# Shaping a nanobody against a colicin D immunity domain

We start with a nanobody whose three binding loops rest against a largely helical target, a colicin D immunity protein domain-containing protein from Mycobacteriales.

Here is the target: MMADGRADVSRMLAVYEPLLRAFVSGELSADNFEAAYLAKFKQDRSQVPGPEFEVLDGLFADVDDYVADAVLRERAGGLDAEQLRDRARAAYTRLYESRPGPGRV

And here is the starting nanobody: QVQLVESGGGLVQPRGSLRLSCAASGFLSDLLVASWYRQAPGKEREMVSTILLTDGWTNYSDSVKGRFTISRDNAKNTVYLHMNSLKPEDTAVYYCNAGNPDSGPWGQGTQVTVSS

Structure prediction before any mutation:
């Protein structure tokens, strides 16, 4: 079980990579990202504990802090769409851009 | 680069139905996101529906939830918008988008007109 920890982590990360990439690239709106990320995170059966999960869990908290309505956000605080995208970009960099390139197993 | 062609617009009566198509020049499997937007005269372009092509997750604007359905057919490299219970407020030019909505690519649009 722990002997395949890297494979389990890779499987978990593969679940989120296309969604994060779509949002970071601007192909997905913050409202759509919020809805998709919350649904995926809550129902994901591939989650494994560790530093990678802590990044995904931190992003879940950021998504929960996102407030689309500017009037509501001014009164109650929270992230706007571009602040959320910046958080997602930071998570993407930590999870996917610091990993070994093609050819490493 | 991917070229997009919308079709299926037209004149329809209230409570009628219509199916829009967005045919892609390349494979849908090479795209991450497809969306339908619409723009009525004097209004801003607004998102209607979005599909994540990697896993099939969909979302809808509140104004169309329960009435419109986005779907895809990978064999035909086509994304669809099935529109039911059409209202005059749905009158607009409908566009499909397969990338960043700020920079494209966009289709040419197809006019949907709902009249009594």
């Amino acid at each position: 079980m722990m002997a395949d920890g890297r494979a389990d982590v890779s499987r978990m990360l593969a679940v989120y990579e296309p969604l994060l990439r779509a949002f970071v690239s601007g192909e997905l709106s913050a409202d759509n990202f919020e809805a998709a990320y919350l649904a995926k995170f809550k129902q994901d059966r591939s989650q494994v504990p560790g530093p990678e999960f802590e990044v995904l869990d931190g992003l879940f908290a950021d998504v929960d802090d996102y407030v689309a309505d500017a009037v509501l956000r001014e009164r109650a605080g929270g992230l706007d769409a571009e602040q959320l995208r910046d958080r997602a970009r930071a998570a993407y960099t930590r999870l996917y851009e610091s990993r070994p390139g093609p050819g490493r197993v | 680069q991917v070229q997009l062609v919308e079709s299926g617009g037209g004149l329809v009566q209230p409570r009628g139905s219509l199916r829009l198509s967005c045919a892609a020049s390349g494979f849908l499997s090479d795209l991450l996101v497809a969306s339908w937007y619409r723009q009525a005269p004097g209004k801003e372009r607004e998102m209607v529906s979005t599909i994540l092509l990697t896993d099939g997750w969909t979302n809808y604007s509140d104004s169309v939830k329960g009435r419109f359905t986005i779907s895809r057919d990978n064999a035909k490299n086509t994304v669809y918008l099935h529109m039911n219970s059409l209202k005059p407020e749905d009158t607009a030019v409908y566009y499909c988008n397969a990338g960043n909505p700020d920079s494209g690519p966009w289709g040419q649009g197809t006019q949907v007109t709902v009249s009594s």

Numbering is sequential along each chain, with no antibody scheme. Every structure is computed rather than measured, and every outcome comes from comparing predicted interfaces.

In CDR1, binder L32 and V33 cover target R21, A22, E27 and L28. In CDR2, binder T50 and N59 hydrogen-bond to target N32, W57 lies along the same helix, and D55 forms a salt bridge with target K40. Binder L52 and T54 reach target L28 and P18, respectively. From CDR3, binder N100 meets target G26. The starting design is our first lead.

## Round 1: P101G

The predicted affinity for P101G is a steep decline from the current lead. Binder P101, in CDR3, only grazes target G26 and E27, yet with glycine no reliable pose emerges. Proline's rigidity may help hold this loop in place.

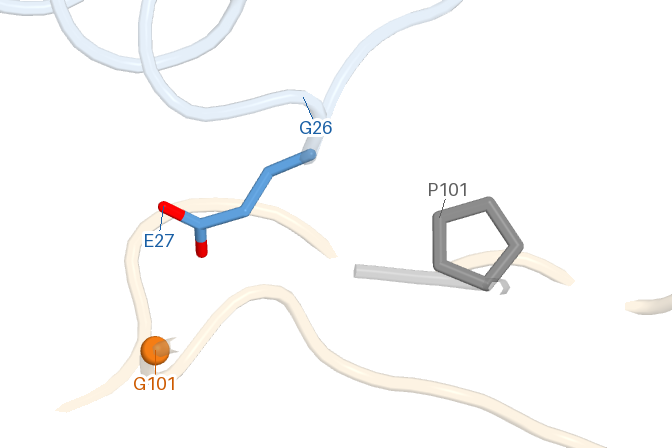
P101G overlaid on the earlier pose near target G26 and E27, with the old side chain gray, the new one orange and target residues blue. Each close-up shows one of several predicted models, with close polar atoms joined by dashes; a bond that most other predictions lack is treated as absent in the text.

## Round 2: G99K

The G99K variant is modelled as a far worse binder than the current lead. Binder G99, also in CDR3, brushes target E27. Lysine could in principle pair with that acid, but the complex becomes uncertain, perhaps because there is no room for a long side chain.

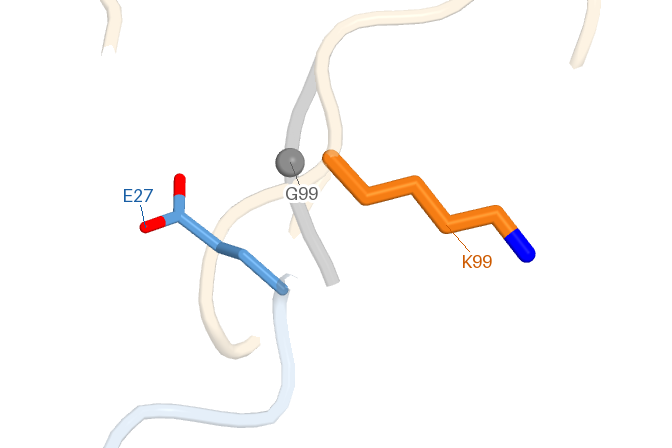
G99K beside target E27.

## Round 3: N59H

Once N59H is introduced, predicted binding becomes much weaker. The binder's asparagine hydrogen-bonds to target N32, while histidine leaves no dependable placement. Its stiff ring may fit poorly against this helix.

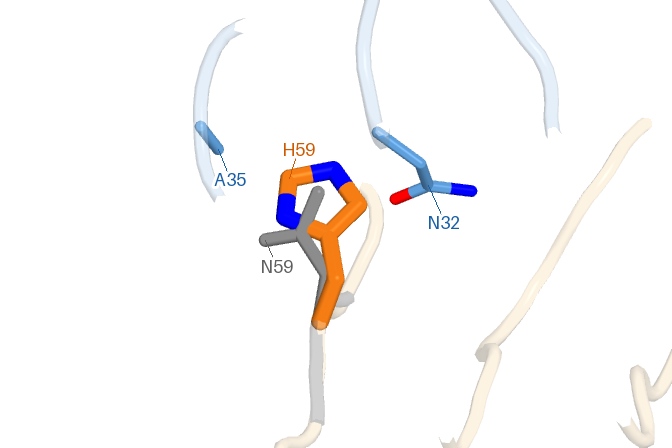
N59H overlaid on the earlier pose, with target N32 and A35.

## Round 4: P101T

For P101T, computed affinity declines from the current lead, though less severely than with glycine. The light touch on target G26 and E27 again gives way to an unsettled pose. Branched threonine may preserve some of proline's restraint.

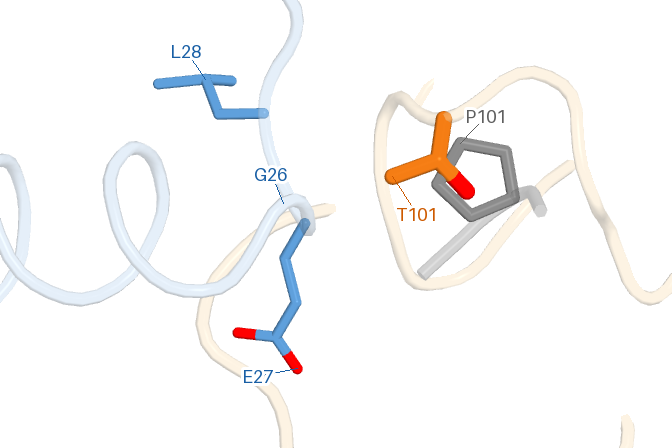
P101T near target G26, E27 and L28.

## Round 5: W57E/G99E

The W57E/G99E variant is expected to be a far worse binder than the current lead. It removes the tryptophan lying on target N32, A35 and A36 and puts an acid near target E27. No convincing complex forms, and either mutation could be responsible.

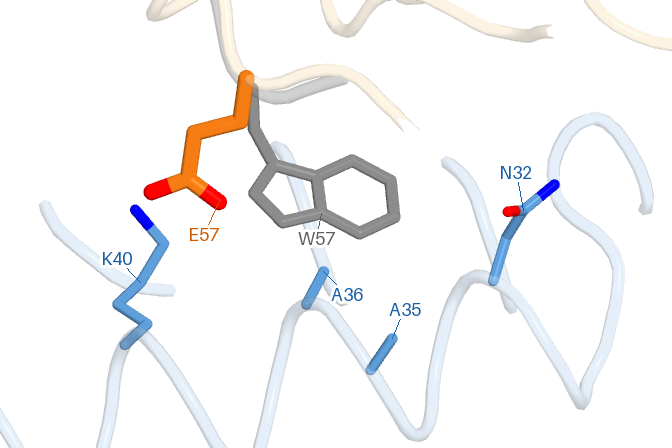
W57E overlaid on the earlier pose, with target N32, A35, A36 and K40.

## Round 6: T50L

With T50L, the nanobody becomes a tighter binder in the prediction. Leucine gives up threonine's hydrogen bond to target N32 but still rests against it, and the pose shifts. Binder Y37, in the framework, now hydrogen-bonds to that asparagine, and binder L52 moves from target L28 to P18 and L19.

Binder T54 loses target P18, and binder D55 loses its salt bridge to target K40. The new nonpolar packing appears to outweigh these losses. We carry T50L forward.

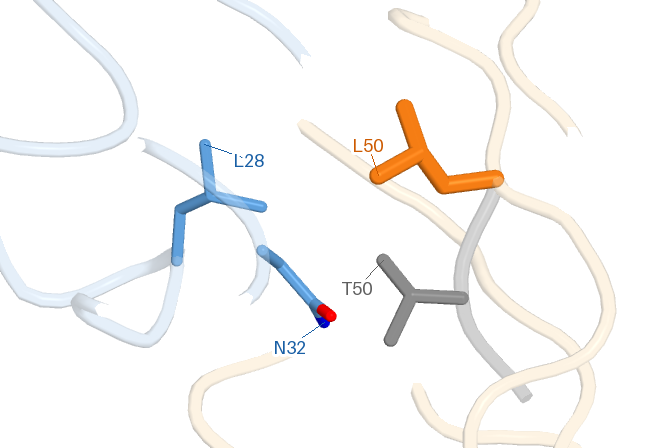
T50L with target L28 and N32.

## Round 7: N100D

Predicted affinity for N100D falls below the current lead. In the shifted pose, binder N100 sits on target L28 and S29. Aspartate trades this for a backbone-to-backbone hydrogen bond with target E27, and binder L32 gains a backbone bond to the same residue. Lost packing, or a negative charge near that glutamate, may cost more than the bonds return.

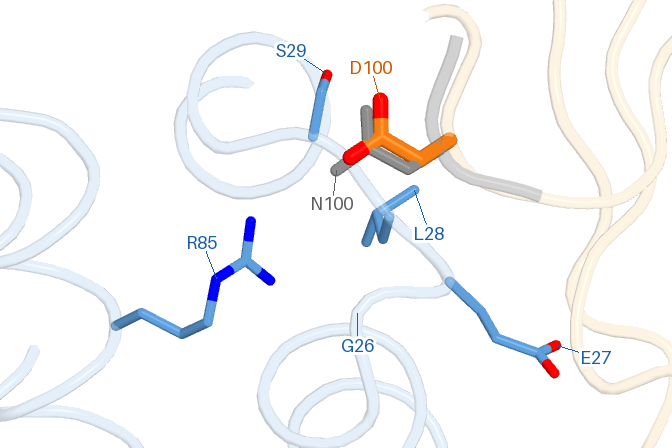
N100D among target G26, E27, L28, S29 and R85.

## Round 8: P101G

On the T50L background, the P101G variant is computed to be a much worse binder than the current lead. The binder's proline now rests on target S29, and glycine again leaves the pose unresolved. Both packing and stiffness may be lost.

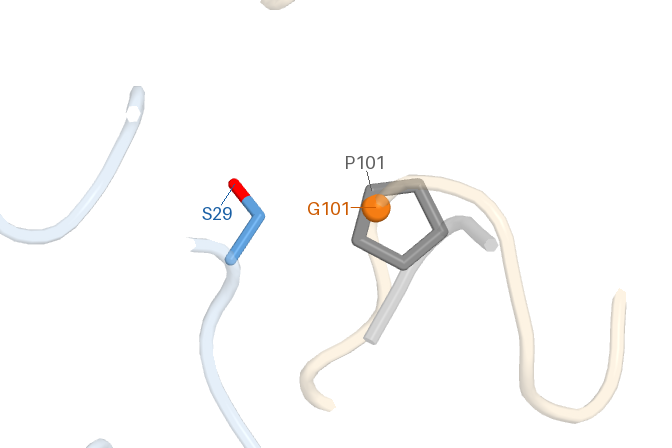
P101G overlaid on the earlier pose, with target S29.

## Round 9: N59L/P101G

Once N59L/P101G is introduced, modelled binding becomes tighter. Binder N59 has been only skimming target A35, A36 and A39, whereas leucine settles onto A35 and A36, a natural nonpolar match. Binder G101 makes no steady contact, and binder L32 gains a backbone hydrogen bond to target E27.

Notice that this differs from the previous round only by N59L, so leucine accounts for the turnaround, perhaps by anchoring the complex enough to tolerate a looser loop. We cannot tell whether glycine itself helps. Both mutations go forward.

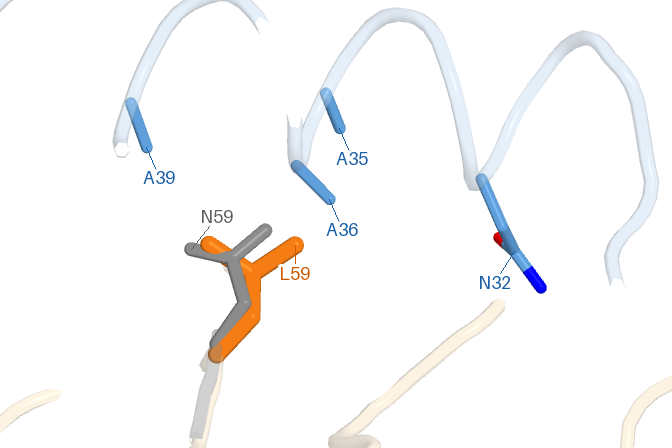
N59L with target N32, A35, A36 and A39.

## Round 10: N100L

The computed affinity of N100L is far below the current lead. Binder N100 now shares a backbone-to-backbone hydrogen bond with target E27, and leucine yields no trustworthy pose. Taken with the aspartate result, this suggests the loop prefers a neutral, polar residue here.

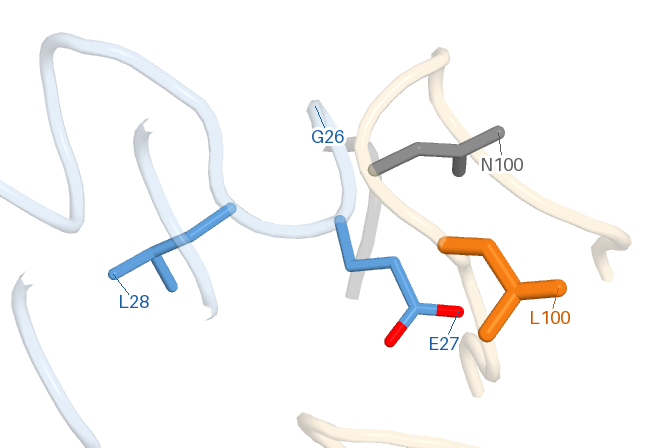
N100L overlaid on the earlier pose, with target G26, E27 and L28.

## Round 11: L32I

The L32I variant is predicted to be a far worse binder than the current lead. The binder's leucine covers target R21, A22 and E27 and makes a backbone bond to E27. Isoleucine reaches only P18 and R21. Binder L50 also loses target N32, and binder L52 and D55 lose target P18. Branching closer to the backbone seems enough to unseat the interface.

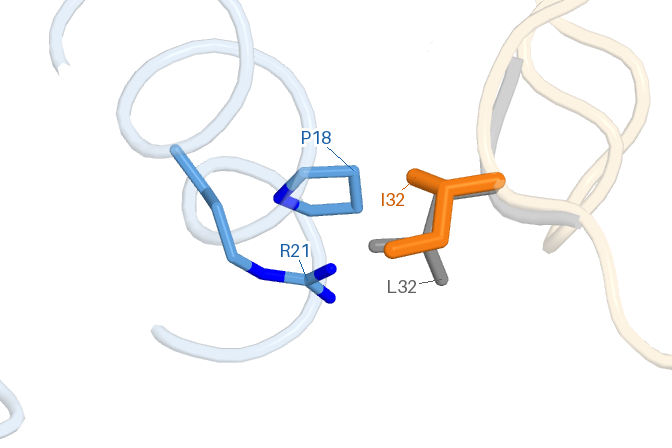
L32I with target P18 and R21, the old binder overlaid on the new pose.

## Round 12: W57Y

With W57Y in place, expected binding is much weaker. Binder W57 spans target A36, A39 and K40, and tyrosine gives no secure pose. The smaller, more polar ring probably covers the alanines and the lysine's hydrocarbon stem less well.

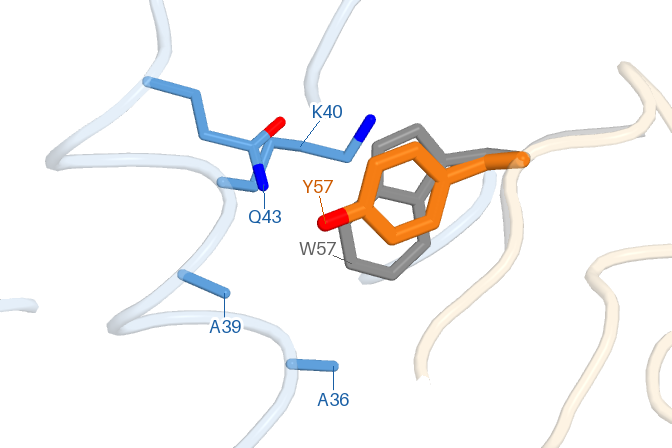
W57Y overlaid on the earlier pose, with target A36, A39, K40 and Q43.

## Round 13: L31Y

For L31Y, predicted affinity improves on the current lead. Binder L31, in CDR1, hardly reaches target E27, while tyrosine lies against it. Binder V33 and G101 also gain backbone hydrogen bonds to that glutamate, so the ring may help position it between CDR1 and CDR3. We keep L31Y.

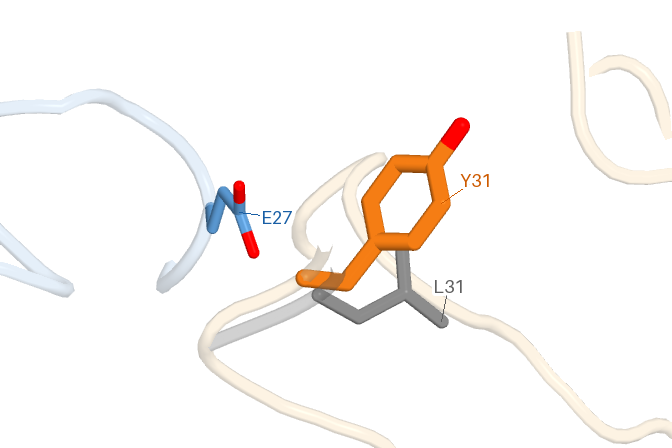
L31Y beside target E27.

## Round 14: D55Y

The D55Y variant is modelled as a much worse binder than the current lead. Binder D55 now rests on target P18, and tyrosine leaves the placement in doubt. Aromatic rings often stack well on proline, but this one may be too bulky for the CDR2 turn.

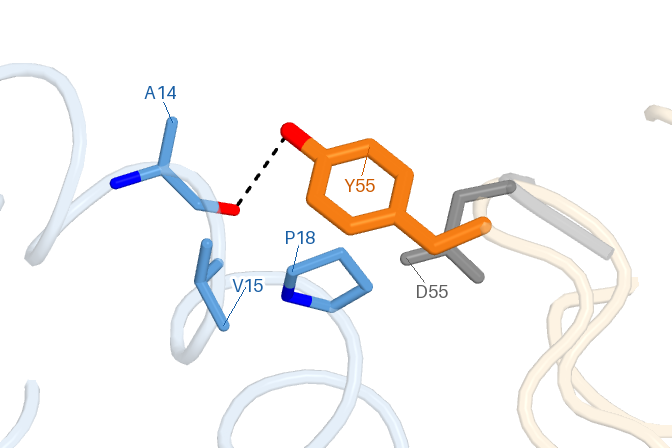
D55Y near target A14, V15 and P18.

## Round 15: Y31W

Once Y31W is introduced, computed binding becomes far weaker. Unlike tyrosine, tryptophan makes no lasting target contact, and the backbone bonds from binder V33 and G101 to target E27 disappear. With leucine barely reaching and tryptophan failing to settle, shape seems to matter more than size.

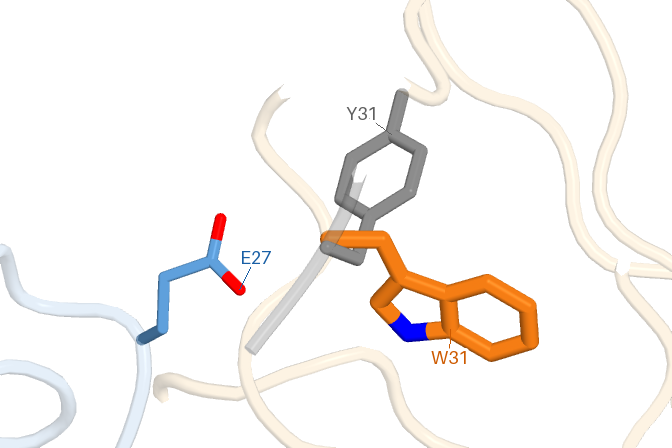
Y31W beside target E27.

## Round 16: L32Y

Predicted affinity for L32Y drops sharply from the current lead. Tyrosine keeps binder L32's contacts with target A22 and E27 but loses R21 and the backbone bond to E27. Together with isoleucine, it points to a site that closely fits leucine.

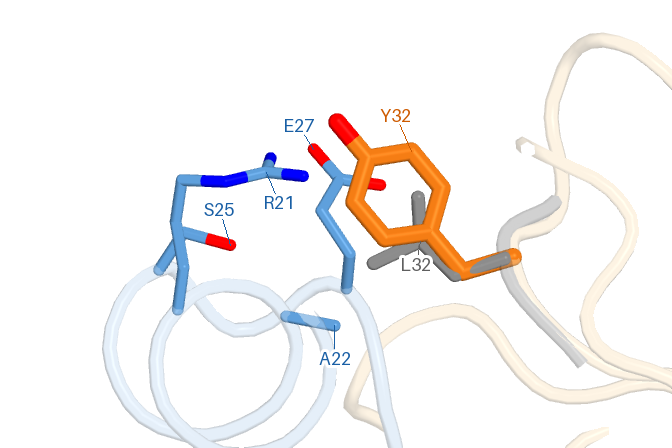
L32Y with target R21, A22, S25 and E27, the old binder overlaid on the new pose.

## What this target wants

The best design carries L31Y/T50L/N59L/P101G. It has a confidently modelled interface and is predicted to bind far better than the start.

Here is its sequence: QVQLVESGGGLVQPRGSLRLSCAASGFLSDYLVASWYRQAPGKEREMVSLILLTDGWTLYSDSVKGRFTISRDNAKNTVYLHMNSLKPEDTAVYYCNAGNGDSGPWGQGTQVTVSS

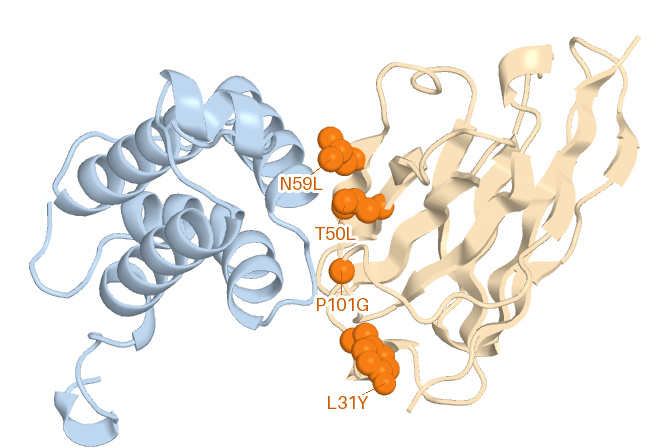
The final complex, with the target pale blue, the binder pale orange and side chains that differ from the start as orange spheres.

The predictions favor a close fit around target E27, with tyrosine at binder 31, leucine at 32, and backbone hydrogen bonds involving binder L32, V33 and G101. Along the helix from target N32 to K40, they favor nonpolar cover from leucines at binder 50 and 59 and tryptophan at 57, while binder Y37 hydrogen-bonds to target N32 and binder M47 rests against it. Binder L52 and the compact D55 hold the edge at target P18.

They also favor keeping glycine at binder 99 and asparagine at 100, and accept glycine at 101 only alongside L59. They disfavor larger rings at binder 31, 32 and 55, histidine at 59, and added charge in CDR3, where binder D102 already lies near the like-charged target D31. Above all, they warn against assuming that similar side chains are interchangeable: isoleucine for binder L32 and tyrosine for binder W57 both carry a large predicted cost.